Designing a minibinder against a Carnobacterium histidine kinase N-terminal domain protein

The target is a Carnobacterium protein annotated as containing a histidine kinase N-terminal domain, and the sequence used may be just one domain of it.

Target sequence: MNQKIYDYLKKHDLEFIDYWVNEYYIHSNEHTLRASEKDYLIEYRKECLFLFQASLDTQMKKTNLSDICQGIGEDRAAMSTPFKEVYFNFFEYSKAMLEFLIQHKKEEKIAVSYEELLEYMLLVRKHETENSYAIYSGYMDYTFKAVL

The site lies on helices and mixes acidic residues, such as E43, E47, E74 and D75, with nonpolar ones, such as F50, I68 and A78, and basic ones, such as K46 and R76. The binder is a helical protein of 74 residues.

Starting binder: MSKKERIAELEEEKKEVTDEFNKADYQLYRIEVKRRRKKNGKGSEEDDKEMAKLKKEKEKAQAELQEINDLLAQ

In silico complex, binder last:
């Protein structure tokens, strides 16, 4: 685990969430589907911030976000969000994180090598595998109950 | 301690308390959503205890934020 990258992301969590929302999520089909709902983007930002902060905490602890991620999957199914939007938005998030870190490295705001960034992103991918499975499980659980 | 250093400490504390508030607020939202989707709408005693704890955490954080904002306004 790279402590320098961890500390940087923890300190700049709001800045990263703004990057994700403004550069990626606002252009997504999920946002388009929800743009007219009162306060949706405000609540979405809170969800993103919570998940980001909690995912950083799990890097220091042997815990996971399975219950919360399962609940998010259930929400999206209950809201009739197409599964492909849930699937792609989740993976676009890690792309956004890598881009954020590369940009900040190029701007000399964080002193790390590209090898260190890649190693950190392998750790992130491990956690993403667990979290995405929980999200998809929650989505499918809700969908099966609605069919039966 | 310089005024600039004191302001920076207050801003850092403000972020920490804001994070605590947002975490509790989101967790309450999650419990409320799960409760609405349960058959019969029945909550559990464990959920009721957790909700009460989270509401107290929100209230504490709000009071702390007010104190910090008052100090920053001086």
């Amino acid at each position: 685990m790279n402590q320098k990258i961890y500390d940087y992301l923890k300190k700049h969590d709001l800045e990263f969430i703004d990057y994700w929302v403004n550069e990626y999520y606002i252009h997504s089909n999920e946002h388009t589907l929800r743009a007219s709902e009162k306060d949706y983007l405000i609540e979405y930002r809170k969800e993103c911030l919570f998940l980001f902060q909690a995912s950083l905490d799990t890097q220091m602890k042997k815990t996971n976000l399975s219950d919360i991620c399962q609940g998010i999957g259930e929400d999206r199914a209950a809201m009739s969000t197409p599964f492909k939007e849930v699937y792609f938005n989740f993976f676009e998030y890690s792309k956004a994180m890598l881009e954020f870190l590369i940009q900040h490295k190029k701007e000399e705001k964080i002193a790390v090598s590209y090898e260190e960034l890649l190693e950190y992103m392998l750790l992130v991918r491990k956690h993403e595998t667990e979290n995405s499975y929980a999200i998809y499980s929650g989505y499918m659980d809700y969908t099966f109950k609605a069919v039966l | 301690m310089s005024k600039k250093e004191r302001i920076a400490e207050l801003e850092e504390e403000k972020k920490e308390v804001t994070d605590e508030f947002n975490k509790a607020d989101y967790q309450l939202y999650r419990i409320e959503v799960k409760r609405r989707r349960k058959k019969n709408g029945k909550g559990s005693e464990e959920d009721d205890k957790e909700m009460a704890k989270l509401k107290k955490e929100k209230e504490k954080a709000q009071a702390e934020l007010q104190e910090i904002n008052d100090l920053l306004a001086q």

All structures and effects on binding described here come from a prediction model, not from experiments. Each design is made from and compared with the best so far, called the reference. The first reference is the starting binder, which the model cannot place reliably on the target. Mutations always refer to the binder.

1. Problem: How do Y26A, R30Y, K34R and R37N, all in the first helix, affect the prediction? Solution: The design ranks lower and is dropped. Neither it nor the reference has a dependable placement, so contacts cannot explain the result.

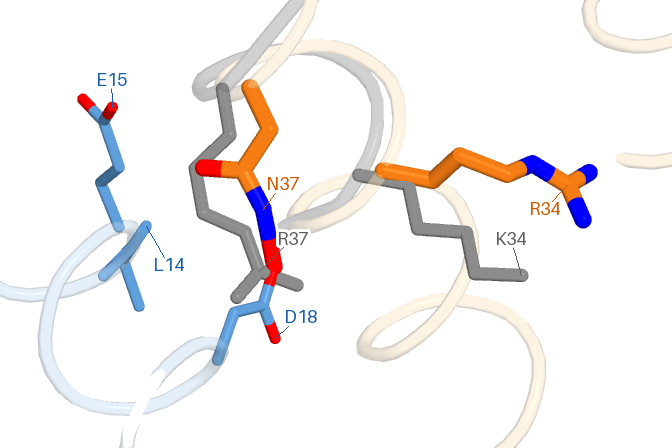
R37N and K34R with target L14, E15 and D18; in close-ups, old side chains are gray, new ones orange and target residues blue. Throughout, dashed lines are the polar contacts of just the one model drawn; the text goes by what most predictions agree on, which may be fewer bonds.

2. Problem: What does R30H do alone? Solution: It comes out behind in the prediction. Histidine is shorter than arginine and mostly uncharged, but with the binding position still uncertain, no lost interaction can be identified.

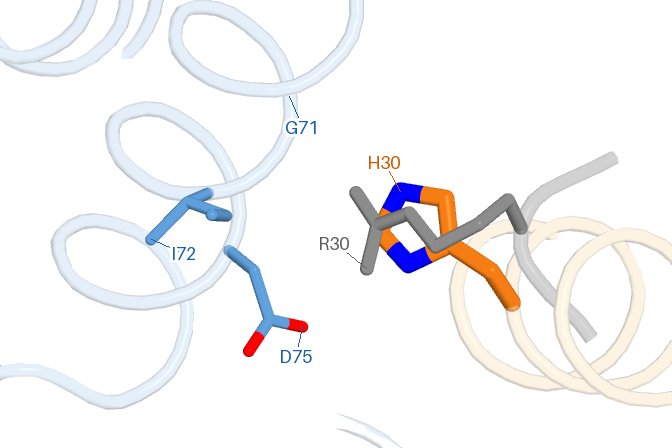
R30H with target G71, I72 and D75.

3. Problem: How does V33S, in the same helix, fare? Solution: The ranking is about level, and the reference stays. Exchanging a small nonpolar side chain for a small polar one leaves the placement unresolved.

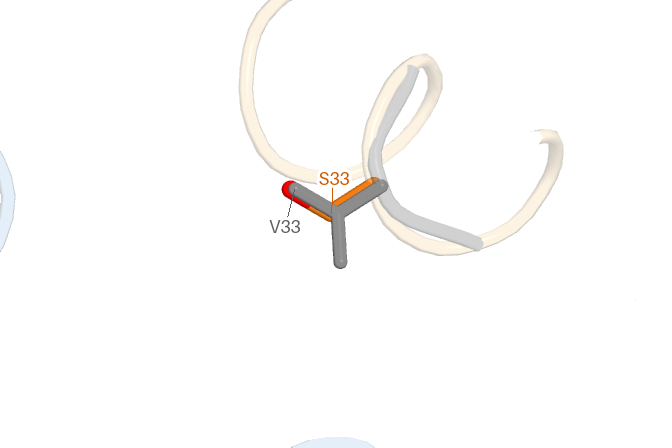
V33S, with no target residue near enough to draw.

4. Problem: What about V33K? Solution: The modelled interface improves, and this becomes the reference. The binder now has a credible placement, with its K33 lying against target D75. A long, positive side chain probably suits this acidic patch in a way that valine and serine do not.

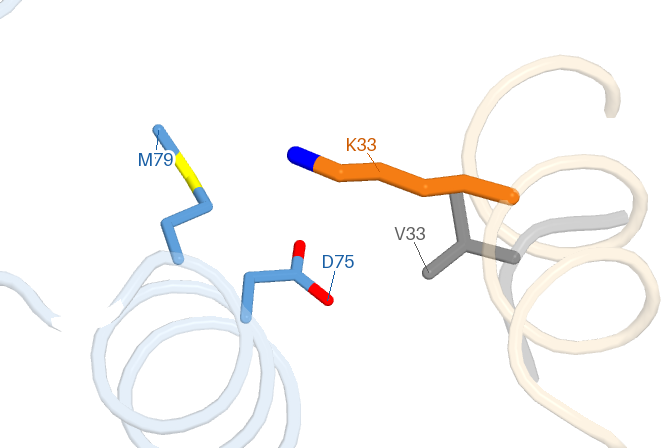
V33K with target D75 and M79.

5. Problem: Where does Q27L, in the first helix, rank? Solution: It ranks higher and is carried forward. Both glutamine and leucine touch target F50, though leucine may be the better match for its nonpolar ring. Elsewhere, binder R30 gains contact with target I72, while binder R37 trades contact with target D75 and A78 for a salt bridge to E74.

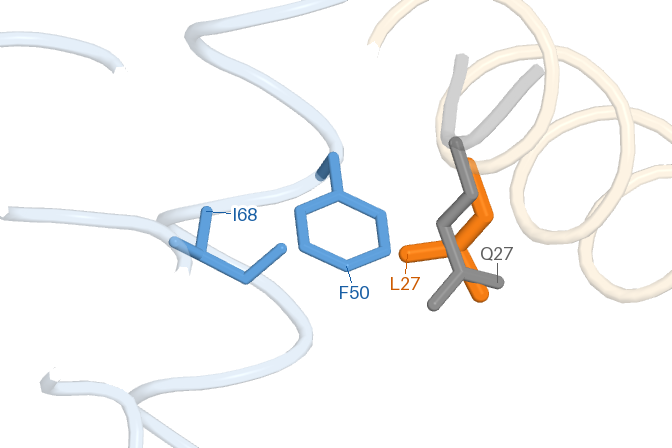
Q27L with target F50 and I68.

6. Problem: What follows from combining K15E, Y26W and R30K? Solution: The design is far less likely to bind, by the model, and loses its reliable placement. In the reference, binder K15 forms a salt bridge with target D13, Y26 hydrogen-bonds to target E47, and R30 engages target G71, I72 and D75. Reversing the charge beside D13 could hurt, but none of the mutations is isolated here.

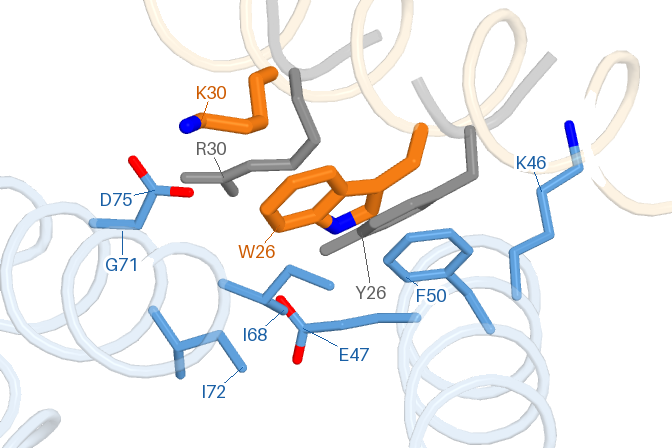
Y26W and R30K with target E47, F50, G71, I72 and D75.

7. Problem: How do D25G, R30I and K33Y fare together? Solution: The design ranks much lower, and the model can no longer position it with confidence. The mutations remove the salt bridges from binder D25 to target K46 and from binder R30 and K33 to target D75. Lost charge pairing is a plausible cause, and glycine may also loosen the helix.

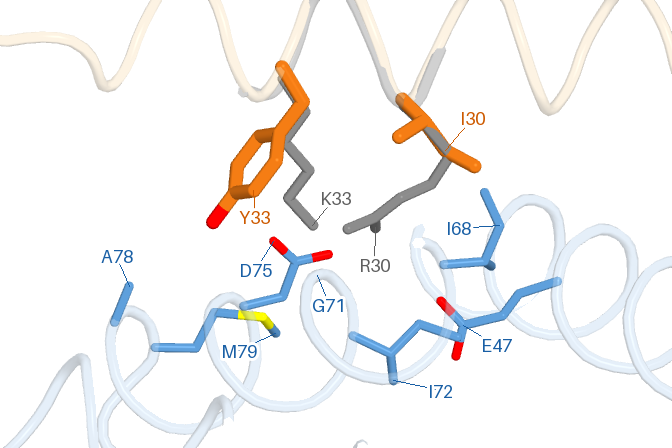
K33Y and R30I with target E47, G71, I72 and D75.

8. Problem: What does Y26W do by itself? Solution: The modelled interface deteriorates sharply. Tryptophan still rests against target E47 and F50, but tyrosine's hydrogen bond to E47 is gone. Despite some new contacts near target E43 and K46, binder L27 leaves target F50, and binder R30 and R37 lose their links to target I72 and E74, respectively. The larger ring probably disturbs how the helix sits.

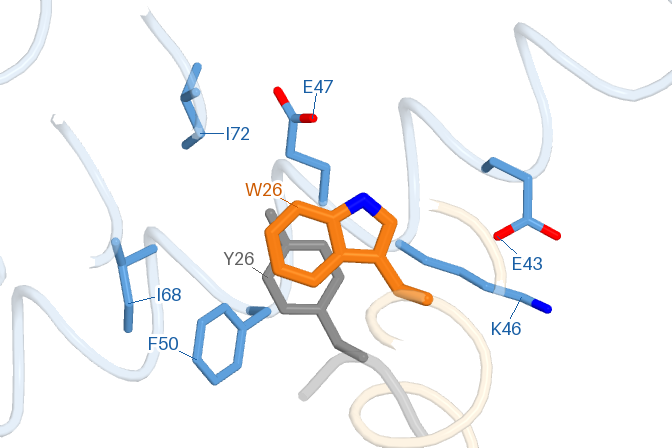
Y26W with target E43, K46, E47 and F50.

9. Problem: How does R30H fare alongside E64K, I68V and D70A in the second helix? Solution: This design comes out ahead in the prediction and becomes the reference. Binder H30 nestles against target I68 and G71, giving up arginine's salt bridge to D75 and hydrogen bond to the G71 backbone. Binder R37 gains close contact with target E74, D75 and A78. The second-helix positions make no lasting target contact, but cannot be denied a share of the credit. Since R30H ranks lower in design 2, its effect may depend on the surrounding sequence.

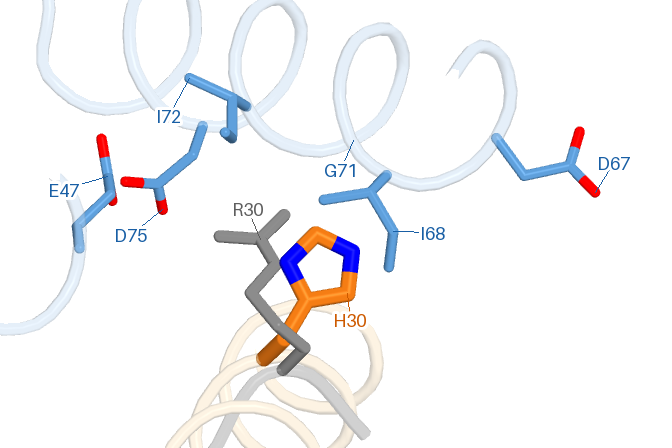
R30H with target D67, I68, G71 and D75.

10. Problem: What is the effect of K33P? Solution: The design is expected to be a much weaker binder. Lysine's salt bridge to target D75 disappears, and proline makes no lasting contact. The binder shifts, separating its H30 from target I68 and its R37 from target D75. Both the lost charge and proline's tendency to break helices probably contribute.

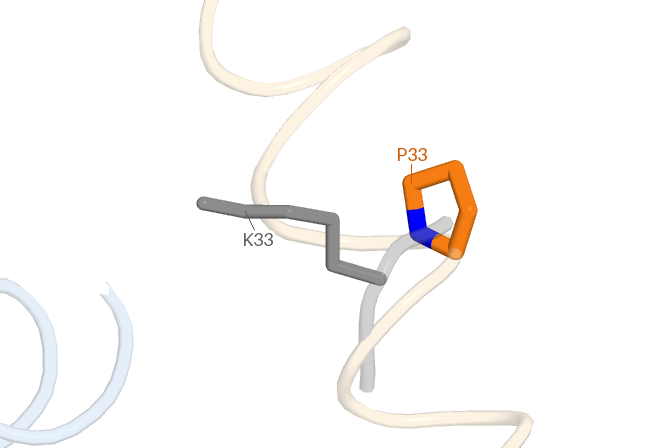
K33P, with no target residue within drawing range.

11. Problem: How do L27K, Y29L and K33R compare with the reference? Solution: The design ranks higher and takes over as the reference. Binder K27 and L29 keep their predecessors' contacts with target F50 and E43, respectively. Lysine at 33 pairs only with target D75, whereas arginine also forms salt bridges with E43 and E47, although positive R76 remains close. Binder Y26 adds contact with target K46, and binder D25 gains a salt bridge to it. Arginine's broad charged tip looks well suited to the acidic cluster, but it is not tested alone.

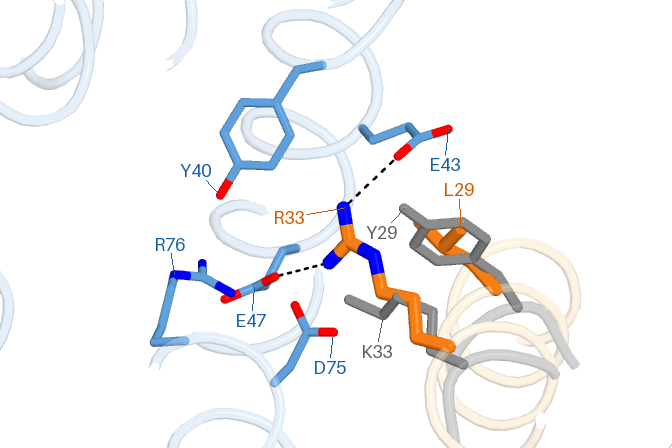
K33R and Y29L with target Y40, E43, E47, D75 and R76.

12. Problem: What happens with D19E, D25E and R37Y? Solution: The design falls far behind in the prediction. Binder E25 preserves the salt bridge to target K46, but binder E19 loses aspartate's hydrogen bond to target Q53 and lies near acidic D57. Tyrosine at 37 reaches target E37, A78 and M79, but cannot replace arginine's salt bridges to E74 and D75. The binder moves, and its K27 and H30 leave target F50 and I68. Losing the charge at 37 is a likely contributor.

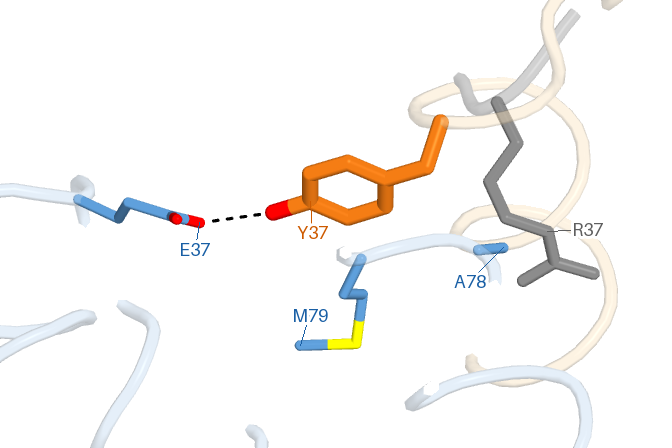
R37Y with target E37, A78 and M79.

13. Problem: Where do K23I, Y26F, H30R and R37K leave the design? Solution: It ranks far lower, with no trustworthy placement. In the reference, binder K23 and Y26 touch target F50, H30 touches target I68 and G71, and R37 spans target E74, D75, A78 and Y142. Even the conservative Y26F and R37K remove a hydroxyl and a guanidinium group, but the responsible change is unknown.

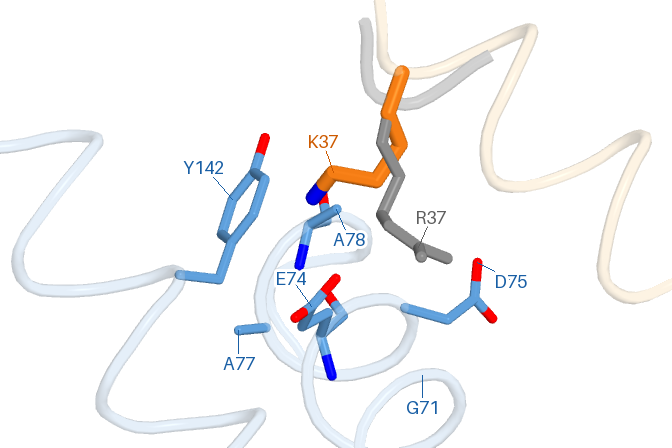
R37K with target E74, D75, A78 and Y142.

14. Problem: What do K15R, D19I, K23R and L29I do? Solution: By the model, binding becomes much less likely. Position 15 exchanges its salt bridge to target D13 for contact with like-charged target K10. Binder I19 touches target Q53 but cannot hydrogen-bond to it through its side chain. Binder R23 and I29 retain contact with target F50 and E43, yet the binder slides, pulling its Y26, K27 and H30 off target K46, F50 and I68. The lost polar pairings may be to blame.

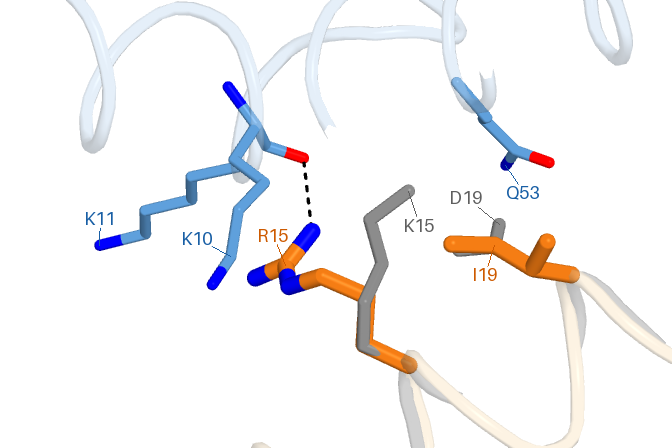
K15R and D19I with target K10, K11 and Q53.

15. Problem: How do S2T and S44T in loops, with K4E in the first helix, fare? Solution: The prediction is essentially unchanged, so the reference stays. None of these positions holds a target contact before or after, which probably explains why even a charge reversal is tolerated.

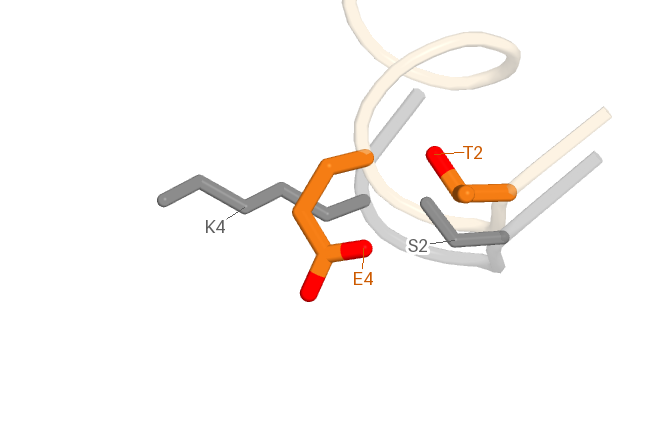
S2T and K4E, with no target residue close enough to show.

16. Problem: What results from K15Q, K23P and R37V? Solution: The modelled interface deteriorates greatly. Binder Q15 loses the salt bridge to target D13, and binder D19 loses its hydrogen bond to target Q53. Valine at 37 keeps only target A78, giving up E74, D75 and Y142. Binder P23 still touches target F50 but may distort the helix. Any of these could contribute.

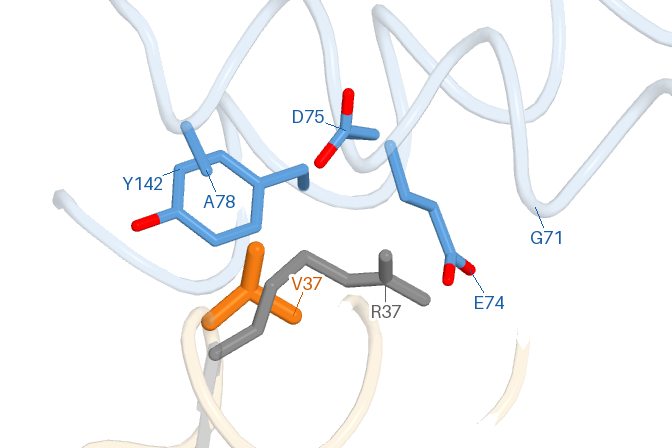
R37V with target E74, D75, A78 and Y142.

The best design overall is design 11, which ranks far above the start and has a confidently predicted interface. Relative to the start, it carries Q27K, Y29L, R30H, V33R, E64K, I68V and D70A.

Final binder: MSKKERIAELEEEKKEVTDEFNKADYKLLHIERKRRRKKNGKGSEEDDKEMAKLKKEKEKAQAKLQEVNALLAQ

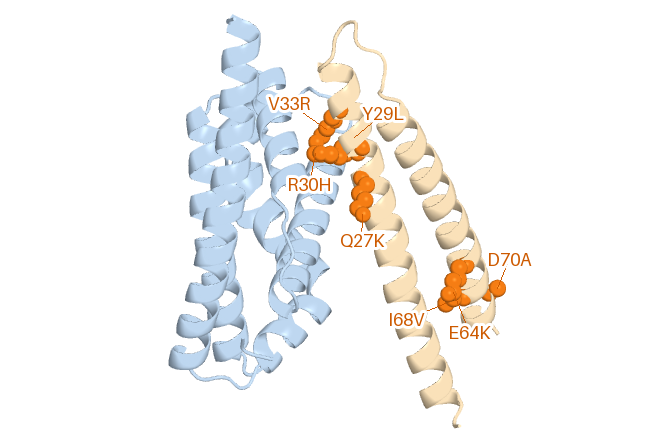
The final complex, with the target pale blue, the binder pale orange and side chains that differ from the start as orange spheres.

The predictions favor a binder whose first helix carries the interface and presents long, positive side chains to the target's acidic cluster. Binder R33 pairs with target E43, E47 and D75, while binder R37 pairs with target E74 and D75 and touches A78 and Y142. In the middle, they favor tyrosine at 26 against target K46, E47 and F50, with binder K23 and K27 also lying along F50. Histidine at 30 fits against target I68 and G71, and leucine at 29 against target E43. The remaining polar links join binder K15 to target D13, binder D19 to target Q53 and binder D25 to target K46.

The clearest things to avoid are tryptophan at 26 and proline at 33, each strongly disfavored by the model when tested alone. Replacing binder K15, D19 or R37 also accompanies large predicted losses, although only in combination with other mutations.